Q: The target is a DUF4145 domain-containing protein from Gammaproteobacteria, possibly a single domain of it: MSAYSNKYEEFLFHRIDDSDLLTGFVIGHLVIEHLLEEIILNYDSKLKEHFLSLAHGRKITLINSLGLVPDDVASCLHSINKMRNKFAHQLGYEPNKGELLNLISKCKASFNDMTDGFEQLHGALTDSDSLLEVQEKFGVGLADLFIQVVYDLEGYANKDD

The starting design is a 63-residue minibinder: SSEEREASIQENVAKLKPLIAQAHAAHAAGDEEKHHAITLQMIKLIKAFENDDDFEKINEKLR

Predicted structure:
């Protein structure tokens, strides 16, 4: 499956592939934020400073309210942000396999065209008894989730009104 | 309290829904000045939301 933009794909693979879940969600959060900014700048560049002043979750709400992403995609982005906030507020937080499967299944239901890596990650989480087994195959930071998110969000950033 | 939090969510949804409809109508009409003004009103409202955990519930109620 072809990657999306060379900029985001290279950044995600370089930073996440051999990292941990905390690093994956921190970097994924930053990449999502940049893509939301691209969506709004393409839509109306005069909104830039007002948009930049919004926290991440508020950015998602505005983008969705303007009809720039579908409701189910926005719900997926909010769920990713909620898990990232657990890493930020709970010392030593580590999601279990069930929590990750719930998140990834929700994202799978929201996307129109899945990358092979994301589909294989979802299958492995479904079939495996152990998160460690999945991480051995797909990298500890689970970059395939964020590569999929980039693929979807770049489609909305490039879409005409 | 839980009651105050629910009342705040309902108030935010009630304010945001008509702005969303007005923004879509202005966009469909090609009225860029009106659309921009409504979008700024939406940003001001969204920025004032008190609790980050409310976003999923607000999103659900906006559907």
């Amino acid at each position: 499956m072809s990657a999306y933009s060379n900029k985001y794909e290279e950044f995600l693979f370089h930073r996440i592939d051999d990292s941990d879940l905390l690093t994956g969600f921190v970097i994924g959060h930053l990449v999502i934020e940049h893509l939301l900014e691209e969506i709004i700048l393409n839509y109306d560049s005069k909104l830039k400073e007002h948009f930049l002043s919004l926290a991440h979750g508020r950015k998602i709400t505005l983008i969705n309210s303007l009809g720039l992403v579908p409701d189910d995609v926005a719900s997926c982005l909010h769920s990713i942000n909620k898990m990232r906030n657990k890493f930020a507020h709970q010392l030593g937080y580590e999601p279990n396999k069930g929590e990750l499967l719930n998140l990834i299944s929700k994202c799978k239901a929201s996307f129109n065209d899945m990358t092979d890596g994301f589909e294989q990650l979802h299958g492995a989480l479904t079939d495996s008894d152990s998160l460690l087994e999945v991480q051995e195959k797909f990298g500890v930071g689970l970059a395939d989730l964020f590569i999929q998110v980039v693929y979807d969000l770049e489609g909305y950033a490039n879409k005409d009104d | 309290s839980s009651e105050e939090r629910e009342a705040s969510i309902q108030e935010n949804v009630a304010k945001l829904k008509p702005l969303i409809a007005q923004a879509h109508a202005a966009h469909a009409a090609g009225d860029e000045e009106k659309h921009h003004a409504i979008t700024l009103q939406m940003i001001k409202l969204i920025k004032a939301f008190e609790n980050d955990d409310d976003f999923e519930k607000i999103n659900e109620k906006l559907r």

Where do they meet?

A: On a mostly helical surface. The binder's second helix lies along target leucines L47, L54, L62 and L66, bordered by Y43, H50 and S53. Its first helix reaches target S65 and L66, and its third meets target R58, H78 and K82. All structures and binding outcomes here are computed, not measured. Each trial modifies the incumbent, the best design so far.

Q: Trial 1 makes H36Y and K44E in the binder. What is the expected binding outcome relative to the start?

A: Likely much improved, and both changes carry forward. On the second helix, Y36 gives up histidine's hydrogen bond to target D44 but still rests against target K46 and L47. The larger ring may cover their nonpolar carbons better. Position 44 has no stable contact before or after, although the trial cannot separate the two contributions.

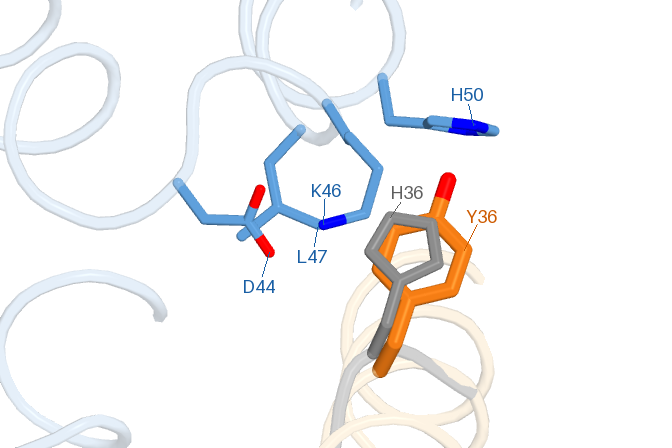
H36Y, with the old side chain in gray, the new one in orange, and target D44, K46, L47 and H50 in blue. The close-ups each come from a single predicted structure, whose polar contacts are dashed; only those that persist from model to model count as bonds in the text.

Q: Does trial 2, H35K with N59H, favour binding or disfavour it?

A: It is predicted to favour it, giving a new incumbent. K35 stays against target Y43 and hydrogen-bonds to its backbone. On the third helix, position 59 trades contact with target H78 for a hydrogen bond to target N64. Elsewhere, binder E56 loses its salt bridge to target K82. The new polar contacts may compensate, but neither change can be credited alone.

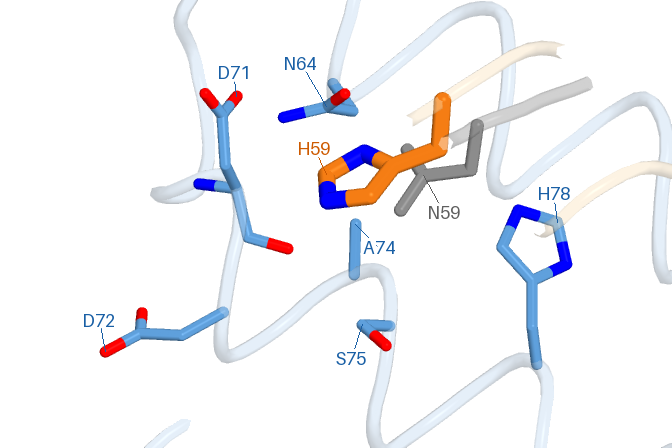
N59H, with target N64, D71, D72, A74, S75 and H78.

Q: Categorise F49V, trial 3: affinity-enhancing, affinity-reducing or affinity-neutral?

A: Affinity-enhancing in the prediction, so V49 is kept. This loop residue bonds to target R58 through its backbone with either side chain. Further away, binder T39 gains a hydrogen bond and packing with target Y43, while some contacts around target T61, S65 and L66 disappear. Valine may help indirectly, by altering how the binder sits.

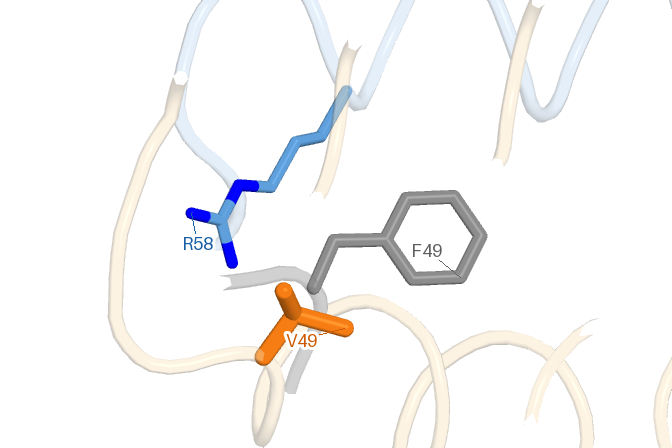
F49V beside target R58.

Q: What is expected of Y36K and L62Q in trial 4?

A: Binding is likely much impaired, and the incumbent stays. K36 loses tyrosine's contact with target L47 and puts a positive charge beside target K46, both plausible costs. The binder's own L62 only grazes target T61 and S65, and glutamine there makes no lasting contact, so it may share the blame.

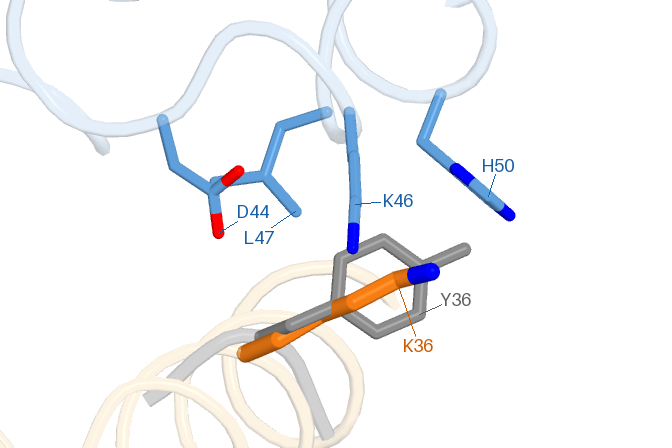
Y36K, with target D44, K46, L47 and H50.

Q: Do I20A and E50P, in trial 5, favour binding?

A: They seem neither to help nor to hurt predicted binding, and are not kept. On the first helix, alanine still reaches target S65, suggesting that isoleucine's bulk is dispensable. In the loop, proline merely brushes target R58, as glutamate does.

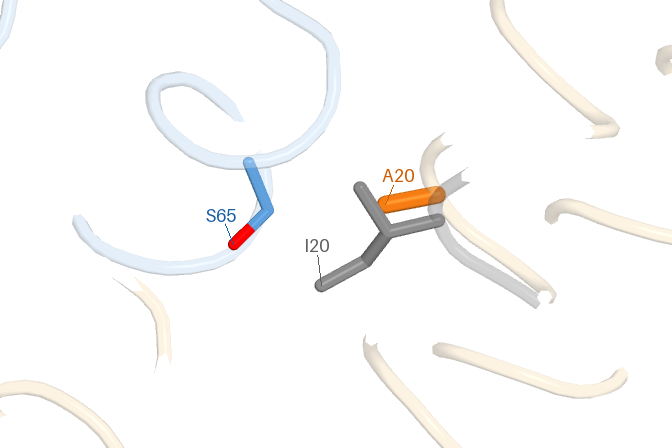
I20A beside target S65.

Q: How would you categorise F55E in trial 6?

A: As affinity-reducing, by prediction, so F55 stays. Its ring lies against target R58 and T61. Glutamate keeps both neighbours and adds a hydrogen bond to that threonine, while binder T39 loses target Y43. An acid near arginine looks attractive, but a broad aromatic face probably suits this surface better and costs less to strip of water.

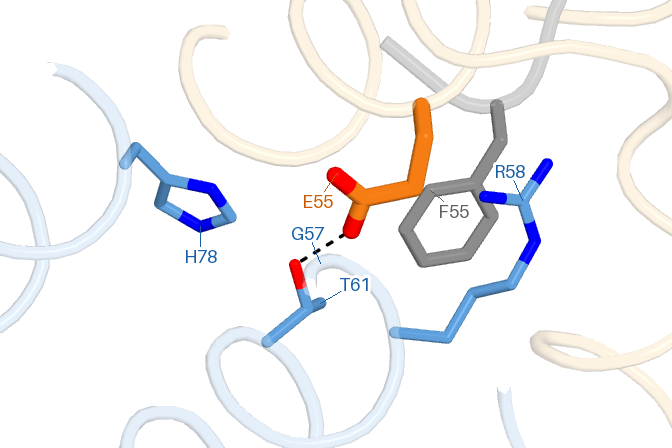
F55E, with target G57, R58, T61 and H78.

Q: How should trial 7, H24T with H59T, bind relative to the incumbent?

A: Likely comparably, so both histidines remain. T24 loses the hydrogen bond to target S65's backbone and hardly reaches target L66. In the incumbent, H59 now bonds to target T61 and touches target H78; threonine's hydroxyl preserves the bond but not the H78 contact. Neither ring appears essential.

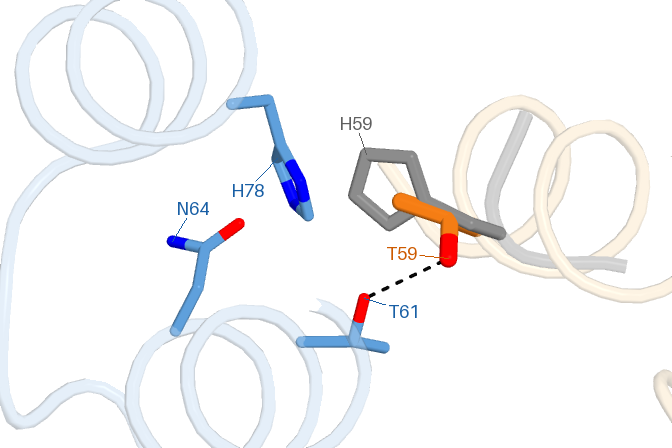
H59T, with target T61, N64 and H78.

Q: Does L40S, trial 8, favour or disfavour binding?

A: Neither, the prediction suggests, and L40 is retained. Leucine leans on target H50, whereas the shorter serine only skims it. Binder E44 picks up a hydrogen bond to that histidine, perhaps compensating, while binder K47 loses its bond to target S53.

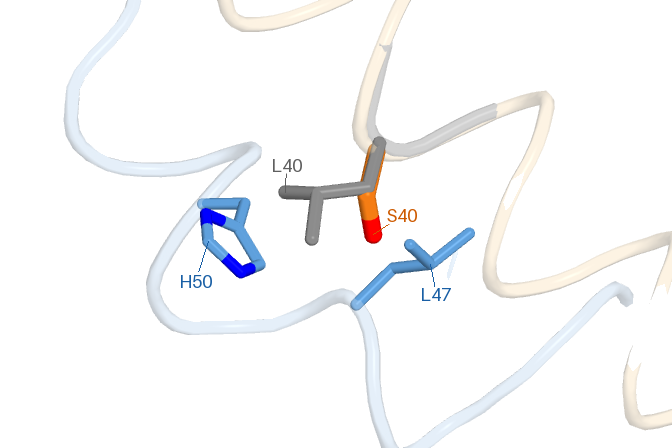
L40S, with target L47 and H50.

Q: Which category fits E56Q in trial 9?

A: Affinity-neutral as modelled, leaving the incumbent in place. There, E56 again forms a salt bridge with target K82, which uncharged glutamine scarcely contacts. The pairing seems to add little, as is common when water competes for charged groups.

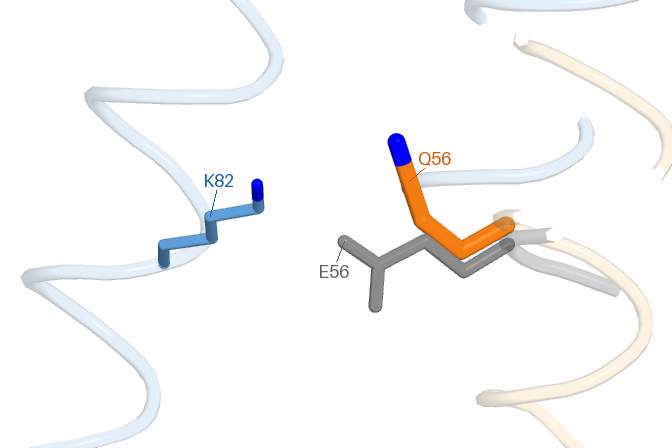
E56Q beside target K82.

Q: What is the expected outcome of V49A with N51G, trial 10?

A: Likely impaired binding, so both are dropped. A49 keeps the backbone bond to target R58, and position 51 remains at that arginine's fringe, but binder D52 loses its salt bridge to it. Smaller residues, especially glycine, may loosen the loop leading into the third helix.

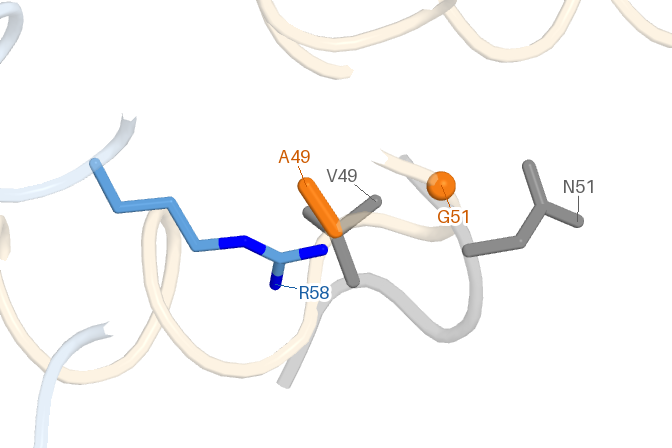
V49A and N51G beside target R58.

Q: Trial 11 pairs T39L with M42V. Is that favourable for binding?

A: It is predicted to be unfavourable, and neither is kept. L39 still meets target Y43, L47 and L66 and adds D44, but has no hydroxyl to bond with the tyrosine. M42 spans target L62 and L66, whereas the shorter valine only just reaches the former. Either the lost bond or the thinner packing could be responsible.

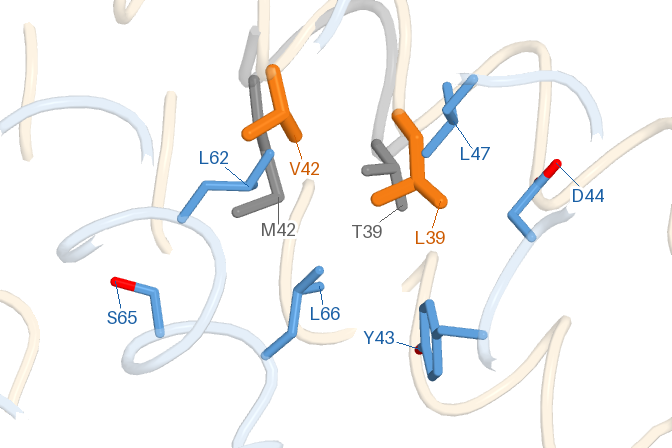
T39L and M42V, with target Y43, D44, L47, L62, S65 and L66.

Q: Categorise trial 12, T39Y with H59Q.

A: Strongly affinity-reducing in the prediction; the incumbent stands. Y39 keeps threonine's partners, including the bond to target Y43, and Q59 bonds to target T61 and H78. Those contacts do not explain the drop. Binder K35 does lose its hold on target Y43, so the bulky new ring may be crowding that region, though its effect is not isolated.

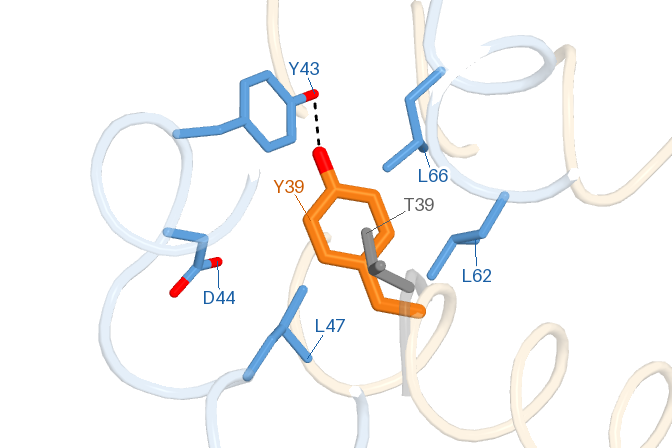
T39Y, with target Y43, D44, L47, L62 and L66.

Q: How is E44V expected to compare in trial 13?

A: Binding is likely comparable, and E44 stays. Glutamate makes only glancing contact with target H50, and valine has no consistent partner. The charge on this peripheral part of the second helix seems unimportant.

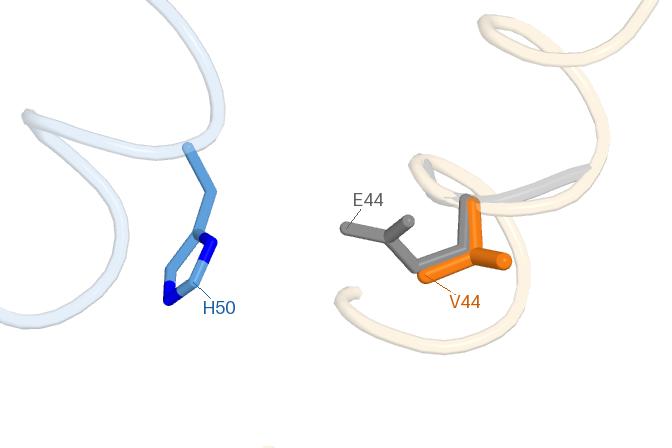
E44V beside target H50.

Q: Do V49L and N51R, trial 14, help binding or hinder it?

A: They hinder it, as computed, and are set aside. L49 retains the backbone bond to target R58, while R51 loses asparagine's faint contact with it. Binder T39 also parts from target Y43, undoing a gain seen with V49. Leucine may seat the binder differently, or the added positive charge may be unwelcome near target R58.

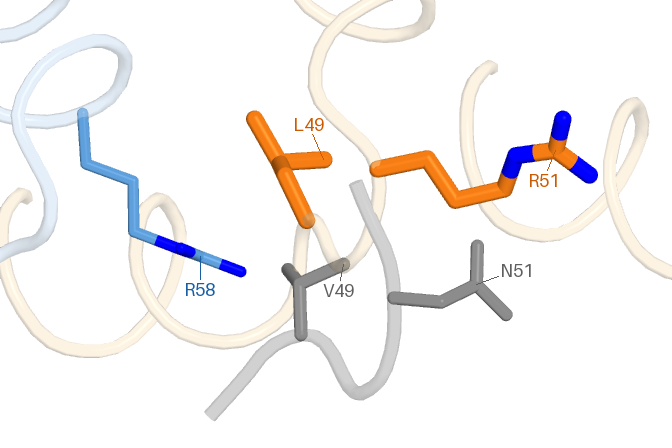
V49L and N51R beside target R58.

Q: Where does T39R fall in trial 15?

A: It is predicted to be strongly affinity-reducing, so T39 remains. Threonine nestles among target Y43, L47 and L66. With arginine, the binder cannot be placed reliably, so there are no new contacts to describe. A long, charged side chain probably fits poorly in this largely nonpolar spot.

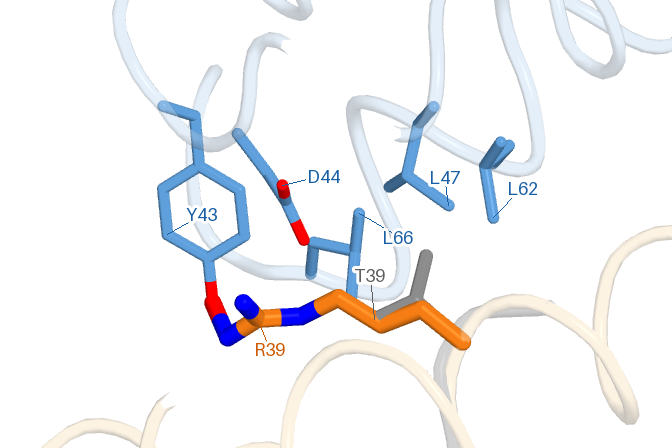
T39R, with target Y43, D44, L47, L62 and L66.

Q: What binding outcome is expected from D52E and E56H in trial 16?

A: Likely similar to the incumbent, which is retained. The longer acid at 52 preserves the salt bridge with target R58. H56 gives up the one with target K82, agreeing with E56Q that this pairing appears optional.

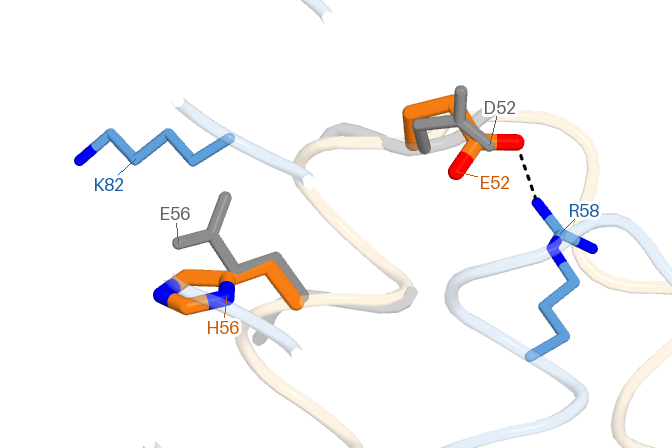
D52E and E56H, with target R58 and K82.

Q: Does T39L with K47I, trial 17, favour binding or disfavour it?

A: It disfavours predicted binding and is not carried forward. L39 again lacks the hydrogen bond to target Y43. I47 still touches target L54 but loses lysine's bond to target S53 and the backbone bond to target R58. Both trials containing T39L fare worse, which casts suspicion on it, although neither tests it alone.

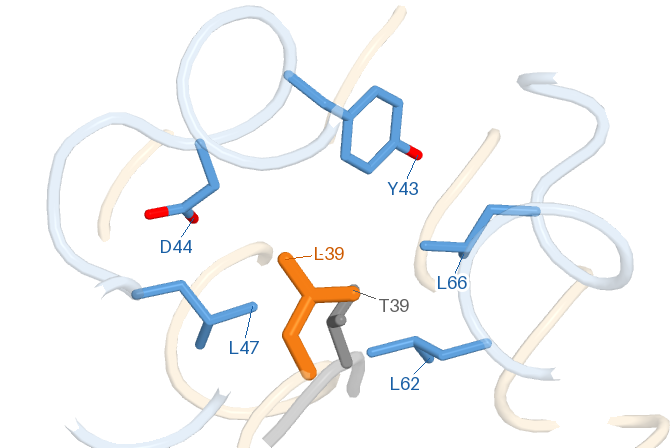
T39L, with target Y43, D44, L47, L62 and L66.

Q: Which design ranks best overall?

A: The one from trial 3, carrying H35K, H36Y, K44E, F49V and N59H. Its interface is confidently modelled, and it is predicted to bind far better than the start: SSEEREASIQENVAKLKPLIAQAHAAHAAGDEEKKYAITLQMIELIKAVENDDDFEKIHEKLR

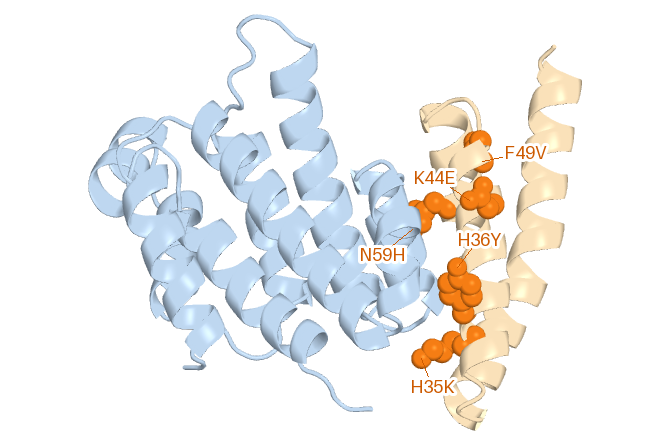
The whole final complex, with the target in pale blue, the binder in pale orange, and side chains that differ from the start as orange spheres.

Q: What does this target want from a binder?

A: The predictions favour a helix that covers the target's leucines with nonpolar side chains, here binder M42, I43 and I46, though the last two are never varied. They favour a small, hydroxyl-bearing threonine at binder position 39, beside target Y43, and, judging from paired changes, tyrosine at 36. Around target R58, they favour the binder's aromatic F55 and valine at loop position 49, with either acid serving at 52.

Binder positions 20, 24, 40, 44, 50, 56 and 59 appear more tolerant. The changes to avoid are arginine at 39 and glutamate at 55. Less certainly, because they come in pairs, the predictions also count against other bulky residues at 39, lysine at 36, a shorter side chain at 42, isoleucine at 47, and shrinking or enlarging loop residues 49 and 51 together.